Redesigning a minibinder against a PadR family regulator

The target is a PadR family transcriptional regulator from Alicyclobacillus.

Target sequence: MNIESVILGFLMDEPMSGYDIKRKFDMSVSNFFEATFSGIYPALRKMESAGLITKEVVIQQGKPNKNVFAITEAGKEAFFAYLESPSRATVVHSDFLIRFFFGKHASKEQLQRWILDERNRIEENYRKLLETKESVYEHLTPFEALTLDYGIAHTAFSLEWLQLLARESGMEV

Starting binder sequence: MDELIFELLLRAYERQHMMMKIAFLDLLGGDPERARRRVEEVREEVRELVREAARRLREVLRRRR

Here is the predicted structure of the unmutated complex.
Amino acid sequence: MNIESVILGFLMDEPMSGYDIKRKFDMSVSNFFEATFSGIYPALRKMESAGLITKEVVIQQGKPNKNVFAITEAGKEAFFAYLESPSRATVVHSDFLIRFFFGKHASKEQLQRWILDERNRIEENYRKLLETKESVYEHLTPFEALTLDYGIAHTAFSLEWLQLLARESGMEV
Amino acid sequence: MDELIFELLLRAYERQHMMMKIAFLDLLGGDPERARRRVEEVREEVRELVREAARRLREVLRRRR
Repeated sequence: MNIESVILGFLMDEPMSGYDIKRKFDMSVSNFFEATFSGIYPALRKMESAGLITKEVVIQQGKPNKNVFAITEAGKEAFFAYLESPSRATVVHSDFLIRFFFGKHASKEQLQRWILDERNRIEENYRKLLETKESVYEHLTPFEALTLDYGIAHTAFSLEWLQLLARESGMEV
Repeated sequence: MDELIFELLLRAYERQHMMMKIAFLDLLGGDPERARRRVEEVREEVRELVREAARRLREVLRRRR
């Protein structure tokens, strides 16, 4: 599964807590892959059980204990096997487009709401990506910077055409 | 009518992804001016697809009261 391979990639550089892993997802790959705590923690448990990562419980004074995960040699082998494997075709996970595929069943209000909701969501994502760039860009590797710039450009363009769709269809009167 | 709107939006989405891939490859090849030019050409194609989808959507919205 792709979530496990991404987690392994993050752990190639250093051990991380579950919070660190979630933050890394939000800062780097959220445009390509949505990860939630409800998806991350089961994946971590499965990966630990399979011997791909280890877990160390770190006792913190005045705070809850935290789990710090580290990649094993088996985990590194799995990550490199992923990199060696044939790349998969891009799969579009667009709830917005799926709704429009079934648009003959939608009311006027539903069609309008879907477009405005998607625009608002993309606006928020765009703002967050710009904040991320401002805070971390100078510390990114060249590949990380390029993928962040790709995400920002892709999000900006998506926002542009959603705004165009809303305006030209008569929604912003 | 509704099927055509979906097809136009899907084509716009696919062209956007193609544009980003092409620009990425041109930047890696050290030709940023070619990348910029290609991005703008595809951007304009996407705008026209979205405008057509919007025109059809406007008609659909008028009929759905």

All structures and binding outcomes described here are computed predictions, not measurements.

What happens when the starting binder takes M19F, A54Q and R65V? The modelled interaction gets weaker. Of the original residues, only Ala54 in the second helix is closely engaged, resting against the target's Leu165, Glu168 and Ser169. Glutamine may be too large there, but the variant cannot be placed reliably, so the cause stays open.

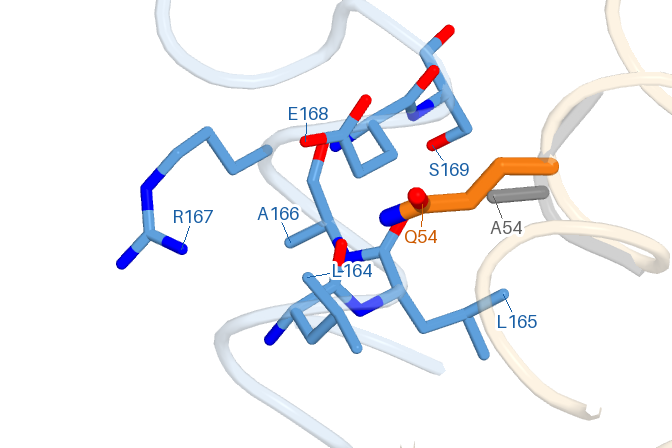
A54Q beside target residues Leu165, Glu168 and Ser169, overlaid on the earlier pose, with the old side chain gray, the new one orange and target residues blue. These views use one predicted model apiece and draw its polar contacts as dashes; the description keeps to bonds found in a majority of the models.

How does the starting design respond to Y13W and R43V? Its modelled interaction weakens, and no dependable binding arrangement emerges. Tyr13 in the first helix had touched the target's Val92 and Leu97, while Arg43 in the second lay against target Phe157 and paired with Glu160. Valine cannot form that salt bridge, and tryptophan may crowd its site.

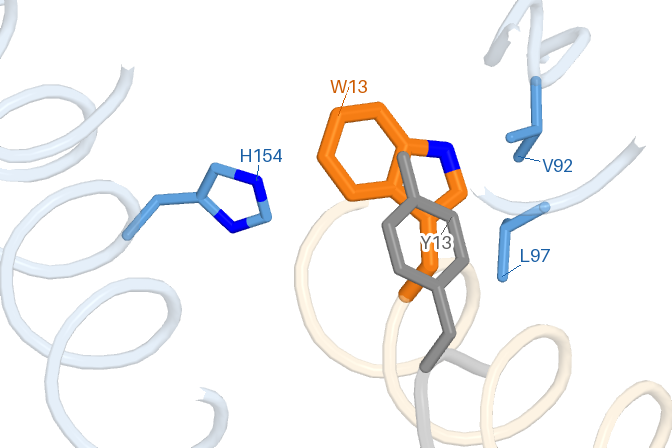
Y13W near the target's Val92, Leu97 and His154.

What do M20Q, K21P and L57F do together? They weaken the modelled interaction and leave the binder's position uncertain. Met20 had covered the target's Tyr150 and Ala153, and Leu57 had met its Leu165 and Ser169. Added polarity at the first site or bulk at the second could hurt, as could a helix-breaking proline at position 21.

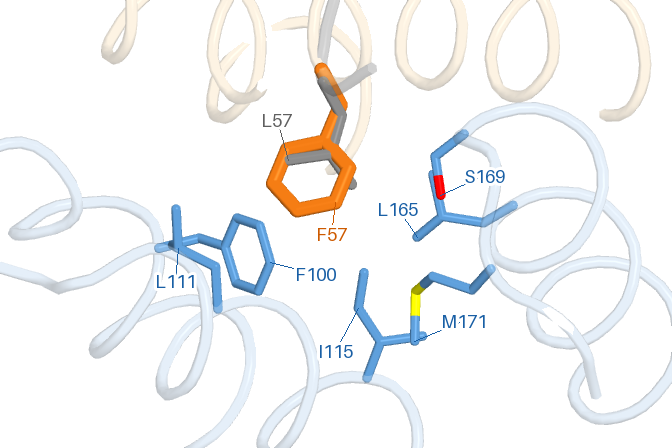
L57F among target residues including Leu111, Ile115, Leu165 and Ser169.

Where do F6V, A54S and R64D lead? To a weaker modelled interaction, with no trustworthy pose. Valine offers less surface than Phe6 did to the target's Leu97, Phe100 and Phe101. Aspartate cannot donate hydrogen bonds as Arg64 did to the target backbone at Gly103 and Ala106. Either change, or the more polar Ser54, might be responsible.

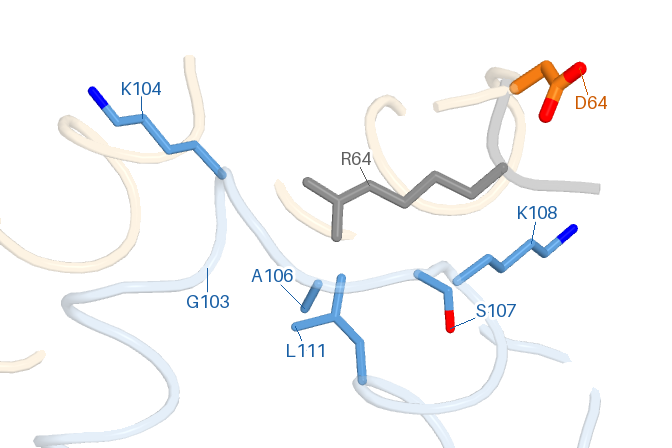
R64D beside the target's Gly103, Lys104, Ala106 and Lys108.

What if the starting binder receives Q16E, L27M and R65S? The modelled interaction gets stronger, and this variant becomes the parent, the design on which further substitutions are made. In the first helix, Glu16 keeps glutamine's hydrogen bonds to the target's Ser158 and Trp161, while its backbone partner shifts from His154 to Ser158. A carboxylate is a good acceptor for such donors. Met27 also reaches target Leu146, and Ser65 settles against target Lys108, so the credit cannot be divided. The gain comes although Arg43 loses its salt bridge.

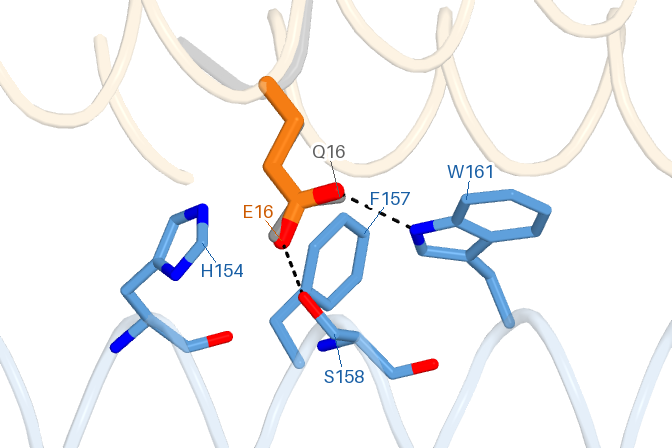
Q16E with the target's His154, Phe157, Ser158 and Trp161.

How does this parent fare with E16L, V42L and R64Y? The modelled interaction becomes much weaker, and the complex is poorly defined. Val42 had no lasting target contact, whereas Glu16 and Arg64 both made hydrogen bonds. Leucine's side chain can make none, and tyrosine is a poor mimic of arginine, so lost polar contacts are a plausible cause.

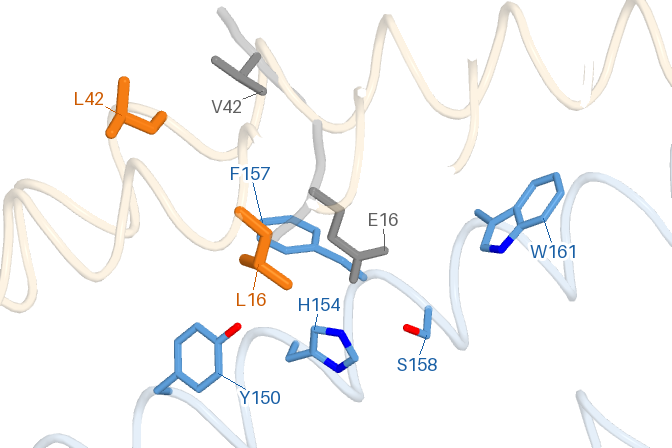
E16L and V42L near target residues including His154, Phe157, Ser158 and Trp161.

Does R43K alone make a difference? It strengthens the modelled interaction and is carried forward. Lysine lies against the target's Phe157 just as arginine did, and both are positively charged. The contacts do not explain the gain.

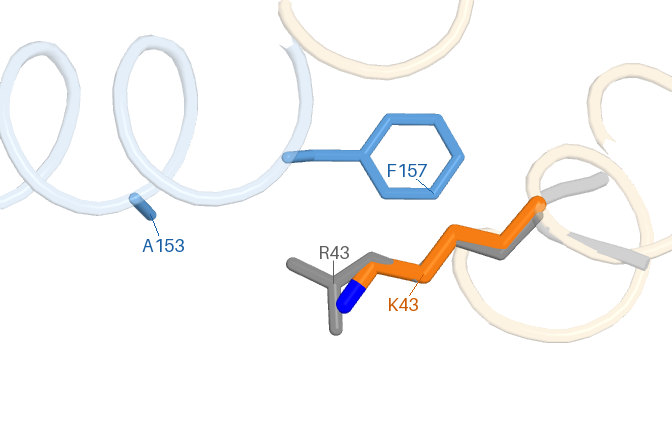
R43K beside the target's Ala153 and Phe157.

What follows from F6Y, E16R and L61W? A much weaker modelled interaction, without a convincing placement. Arginine puts a long, positive donor where Glu16 had hydrogen bonded to the target's His154, Ser158 and Trp161, a likely mismatch. However, Tyr6 also brings a hydroxyl to a hydrophobic patch, and Trp61 adds bulk where leucine fitted against target Lys108, Leu111 and Gln112.

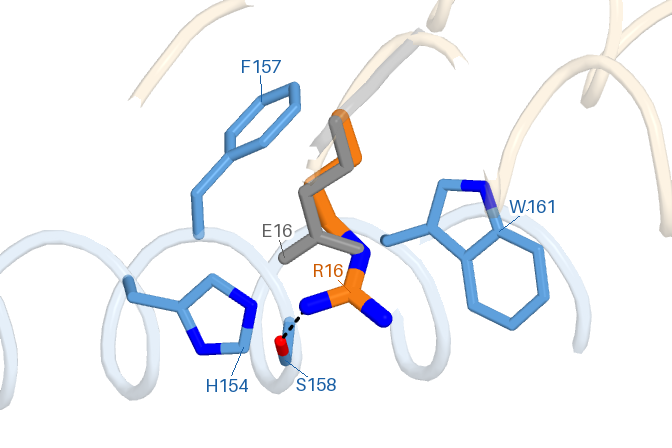
E16R with the target's His154, Phe157, Ser158 and Trp161.

What about A53I, R64K and S65F, toward the binder's C-terminus? The modelled interaction gets weaker, so the parent stays. Ile53 gains contact with target Leu165, but the binder's Leu9 and Ala54 lose theirs. Lys64 lacks arginine's hydrogen bonds to the target backbone in this variant and, like Phe65, only grazes target Lys108. The looser helix end may contribute.

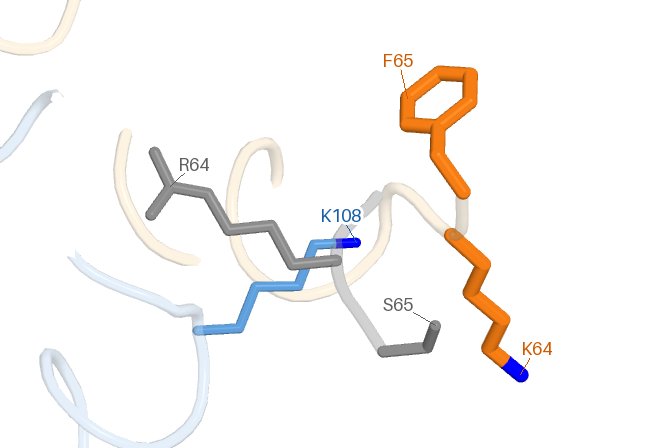
R64K and S65F near target Lys108, with the old binder overlaid on the new pose.

How do D2E, A12V and M19G in the first helix play out? The modelled interaction grows stronger, and all three pass into the parent. Val12 reaches target Trp161, which alanine did not, and the binder's Glu16 now packs against that ring too. Gly19 gives up methionine's contact with target Phe157, while position 2 has no stable contact before or after. Better coverage of the tryptophan may outweigh the loss.

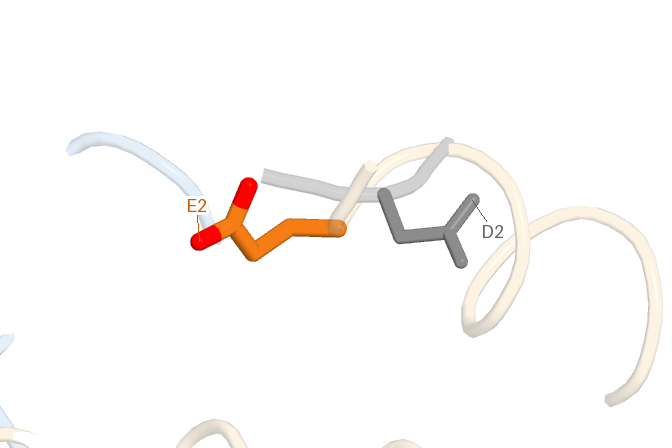
D2E, with no target residue close enough to be drawn.

What does the single substitution L9F do? It makes the modelled interaction much weaker. Leu9 touched the target's Phe100, and phenylalanine reaches Phe96 and Leu165 as well. Yet along the same binder helix, Ile5 loses target Phe100 and Tyr13 loses target Ser94. The rigid ring probably props its neighbors away, so more contact at one residue need not mean a better fit.

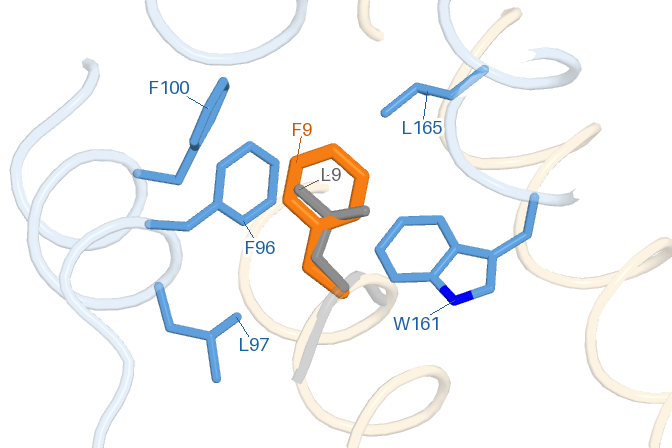
L9F among target residues including Phe96, Phe100 and Leu165.

What comes of pairing Y13M with V42A? A stronger modelled interaction, and a new parent. Met13 keeps tyrosine's contacts with the target's Ser94 and Leu97 and here trades Val92 for Trp161. Ala42 meets target Phe157, which the larger valine did not. A flexible chain and a smaller one may let the helices seat more closely, though neither is tested alone.

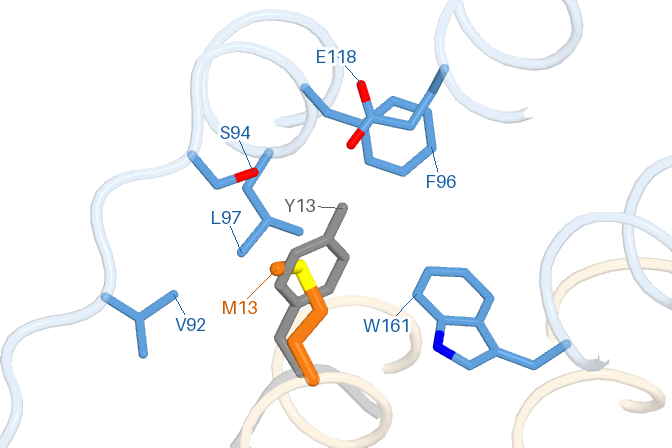
Y13M near target residues including Val92, Ser94, Leu97 and Trp161.

How does L9F behave alongside K43R and R64I? The modelled interaction is much weaker than the parent's. Phe9 makes the same contacts as before, and now both Ile5 and Phe6 lose target Phe100, which again suggests crowding. Ile64 forfeits the hydrogen bonds to the target backbone. Arg43 preserves the contacts lysine has in this parent, packing against target Phe157 and pairing with Glu160.

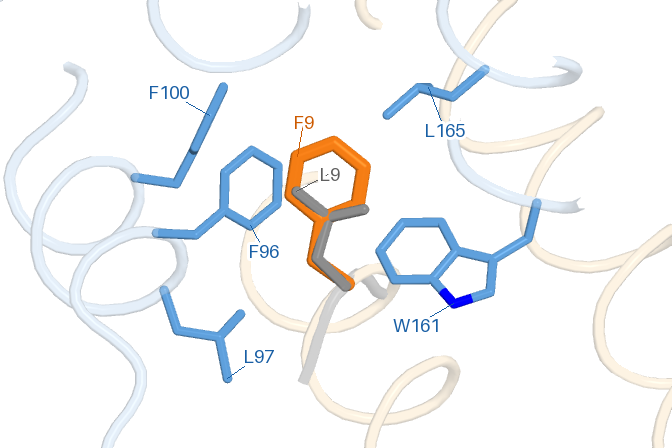
L9F in this combination, beside the target's Phe96, Phe100 and Leu165.

What is the effect of I5V, K21D and R64K? The modelled interaction strengthens, and the variant becomes the parent. Val5 retains target Phe100, while Asp21 hydrogen bonds to target Tyr150, which lysine only brushed. Lys64 bonds to the target backbone at Lys104 and Ala106 and lies along Ser107, Lys108 and Leu111. The same substitution made no such bonds beside Ile53 and Phe65, so its fit appears to depend on the rest of the binder.

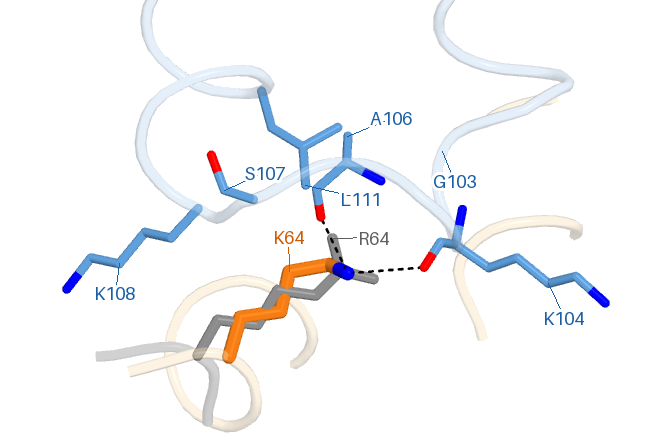
R64K beside target residues including Lys104, Ala106, Ser107 and Lys108.

Do H17N, E44R and L49I shift the balance? The modelled interaction stays about the same, and the parent is kept. Asn17 exchanges histidine's packing against the target's Val92 and His154 for a hydrogen bond to His154, perhaps an even trade. Binder positions 44 and 49 make no persistent target contact in either form.

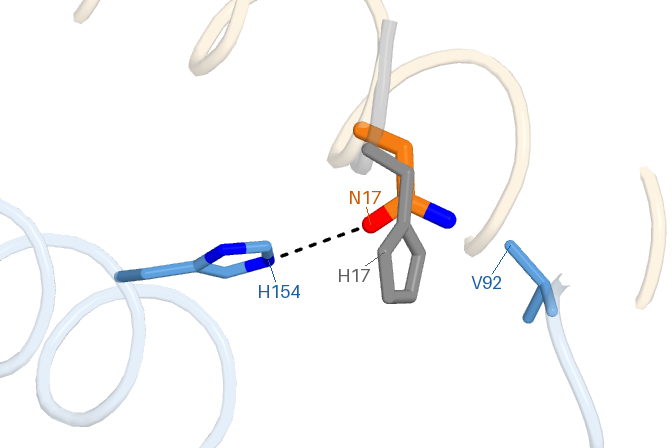
H17N with the target's Val92 and His154.

What results from E2F, E16D and K43N? The modelled interaction gets much weaker, and no reliable pose is found. In the parent, Glu2 has come to rest against the target's Gly103 and Lys104, where phenylalanine may fit poorly. Asp16 keeps glutamate's charge but may be too short to reach its hydrogen bond partners, and neutral Asn43 cannot form the salt bridge to target Glu160.

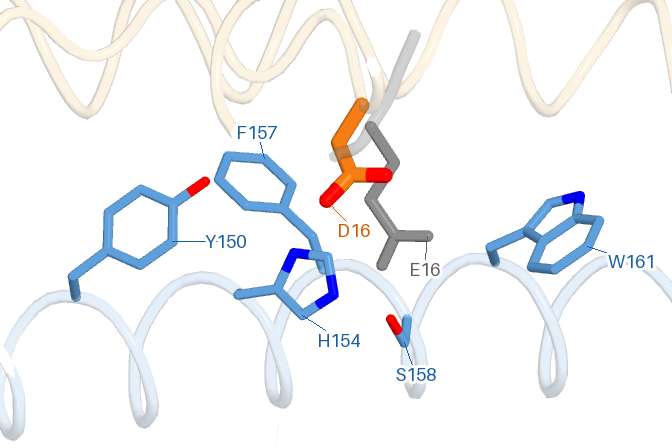
E16D near target residues including His154, Phe157, Ser158 and Trp161.

The best design overall is therefore the parent formed by adding I5V, K21D and R64K, which also carries D2E, A12V, Y13M, Q16E, M19G, L27M, V42A, R43K and R65S. Its modelled interaction is much stronger than the starting binder's, and its interface is predicted with confidence.

Final binder sequence: MEELVFELLLRVMEREHMGMDIAFLDMLGGDPERARRRVEEAKEEVRELVREAARRLREVLRRKS

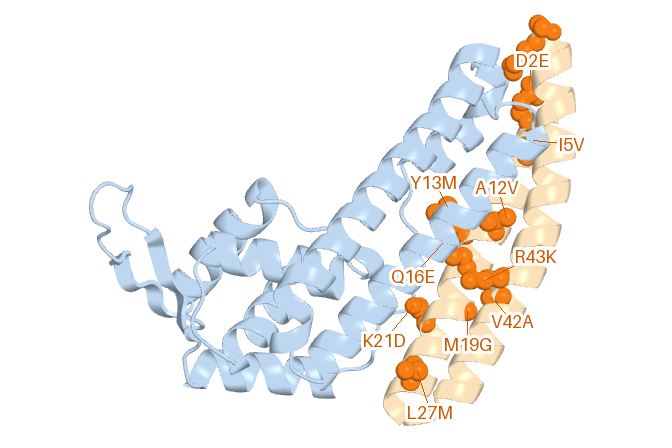
The final complex, with the target pale blue, the binder pale orange and side chains that differ from the start as orange spheres.

Against this target, the predictions favor a long hydrophobic face with a few well-placed polar groups. The binder's Val5, Phe6 and Leu9 cover the patch around target Phe100. Val12, Met13, Val46 and Val50 surround target Trp161, a small Ala42 meets target Phe157, and Met20, Phe24, Met27 and Leu28 extend the face over the region of target Tyr150 and Leu146.

Among polar residues, they favor glutamate at binder position 16 for the target's His154, Ser158 and Trp161, and lysine over arginine at 43, near target Glu160. The best design also has Asp21 bonding to target Tyr150, and a long, positive donor at 64 reaching the target backbone around Ala106. The clearest thing to avoid is phenylalanine at position 9. Leucine, arginine or aspartate at 16, and aspartate, tyrosine or isoleucine at 64, also accompany weaker predicted binding, although each is tested only alongside other substitutions.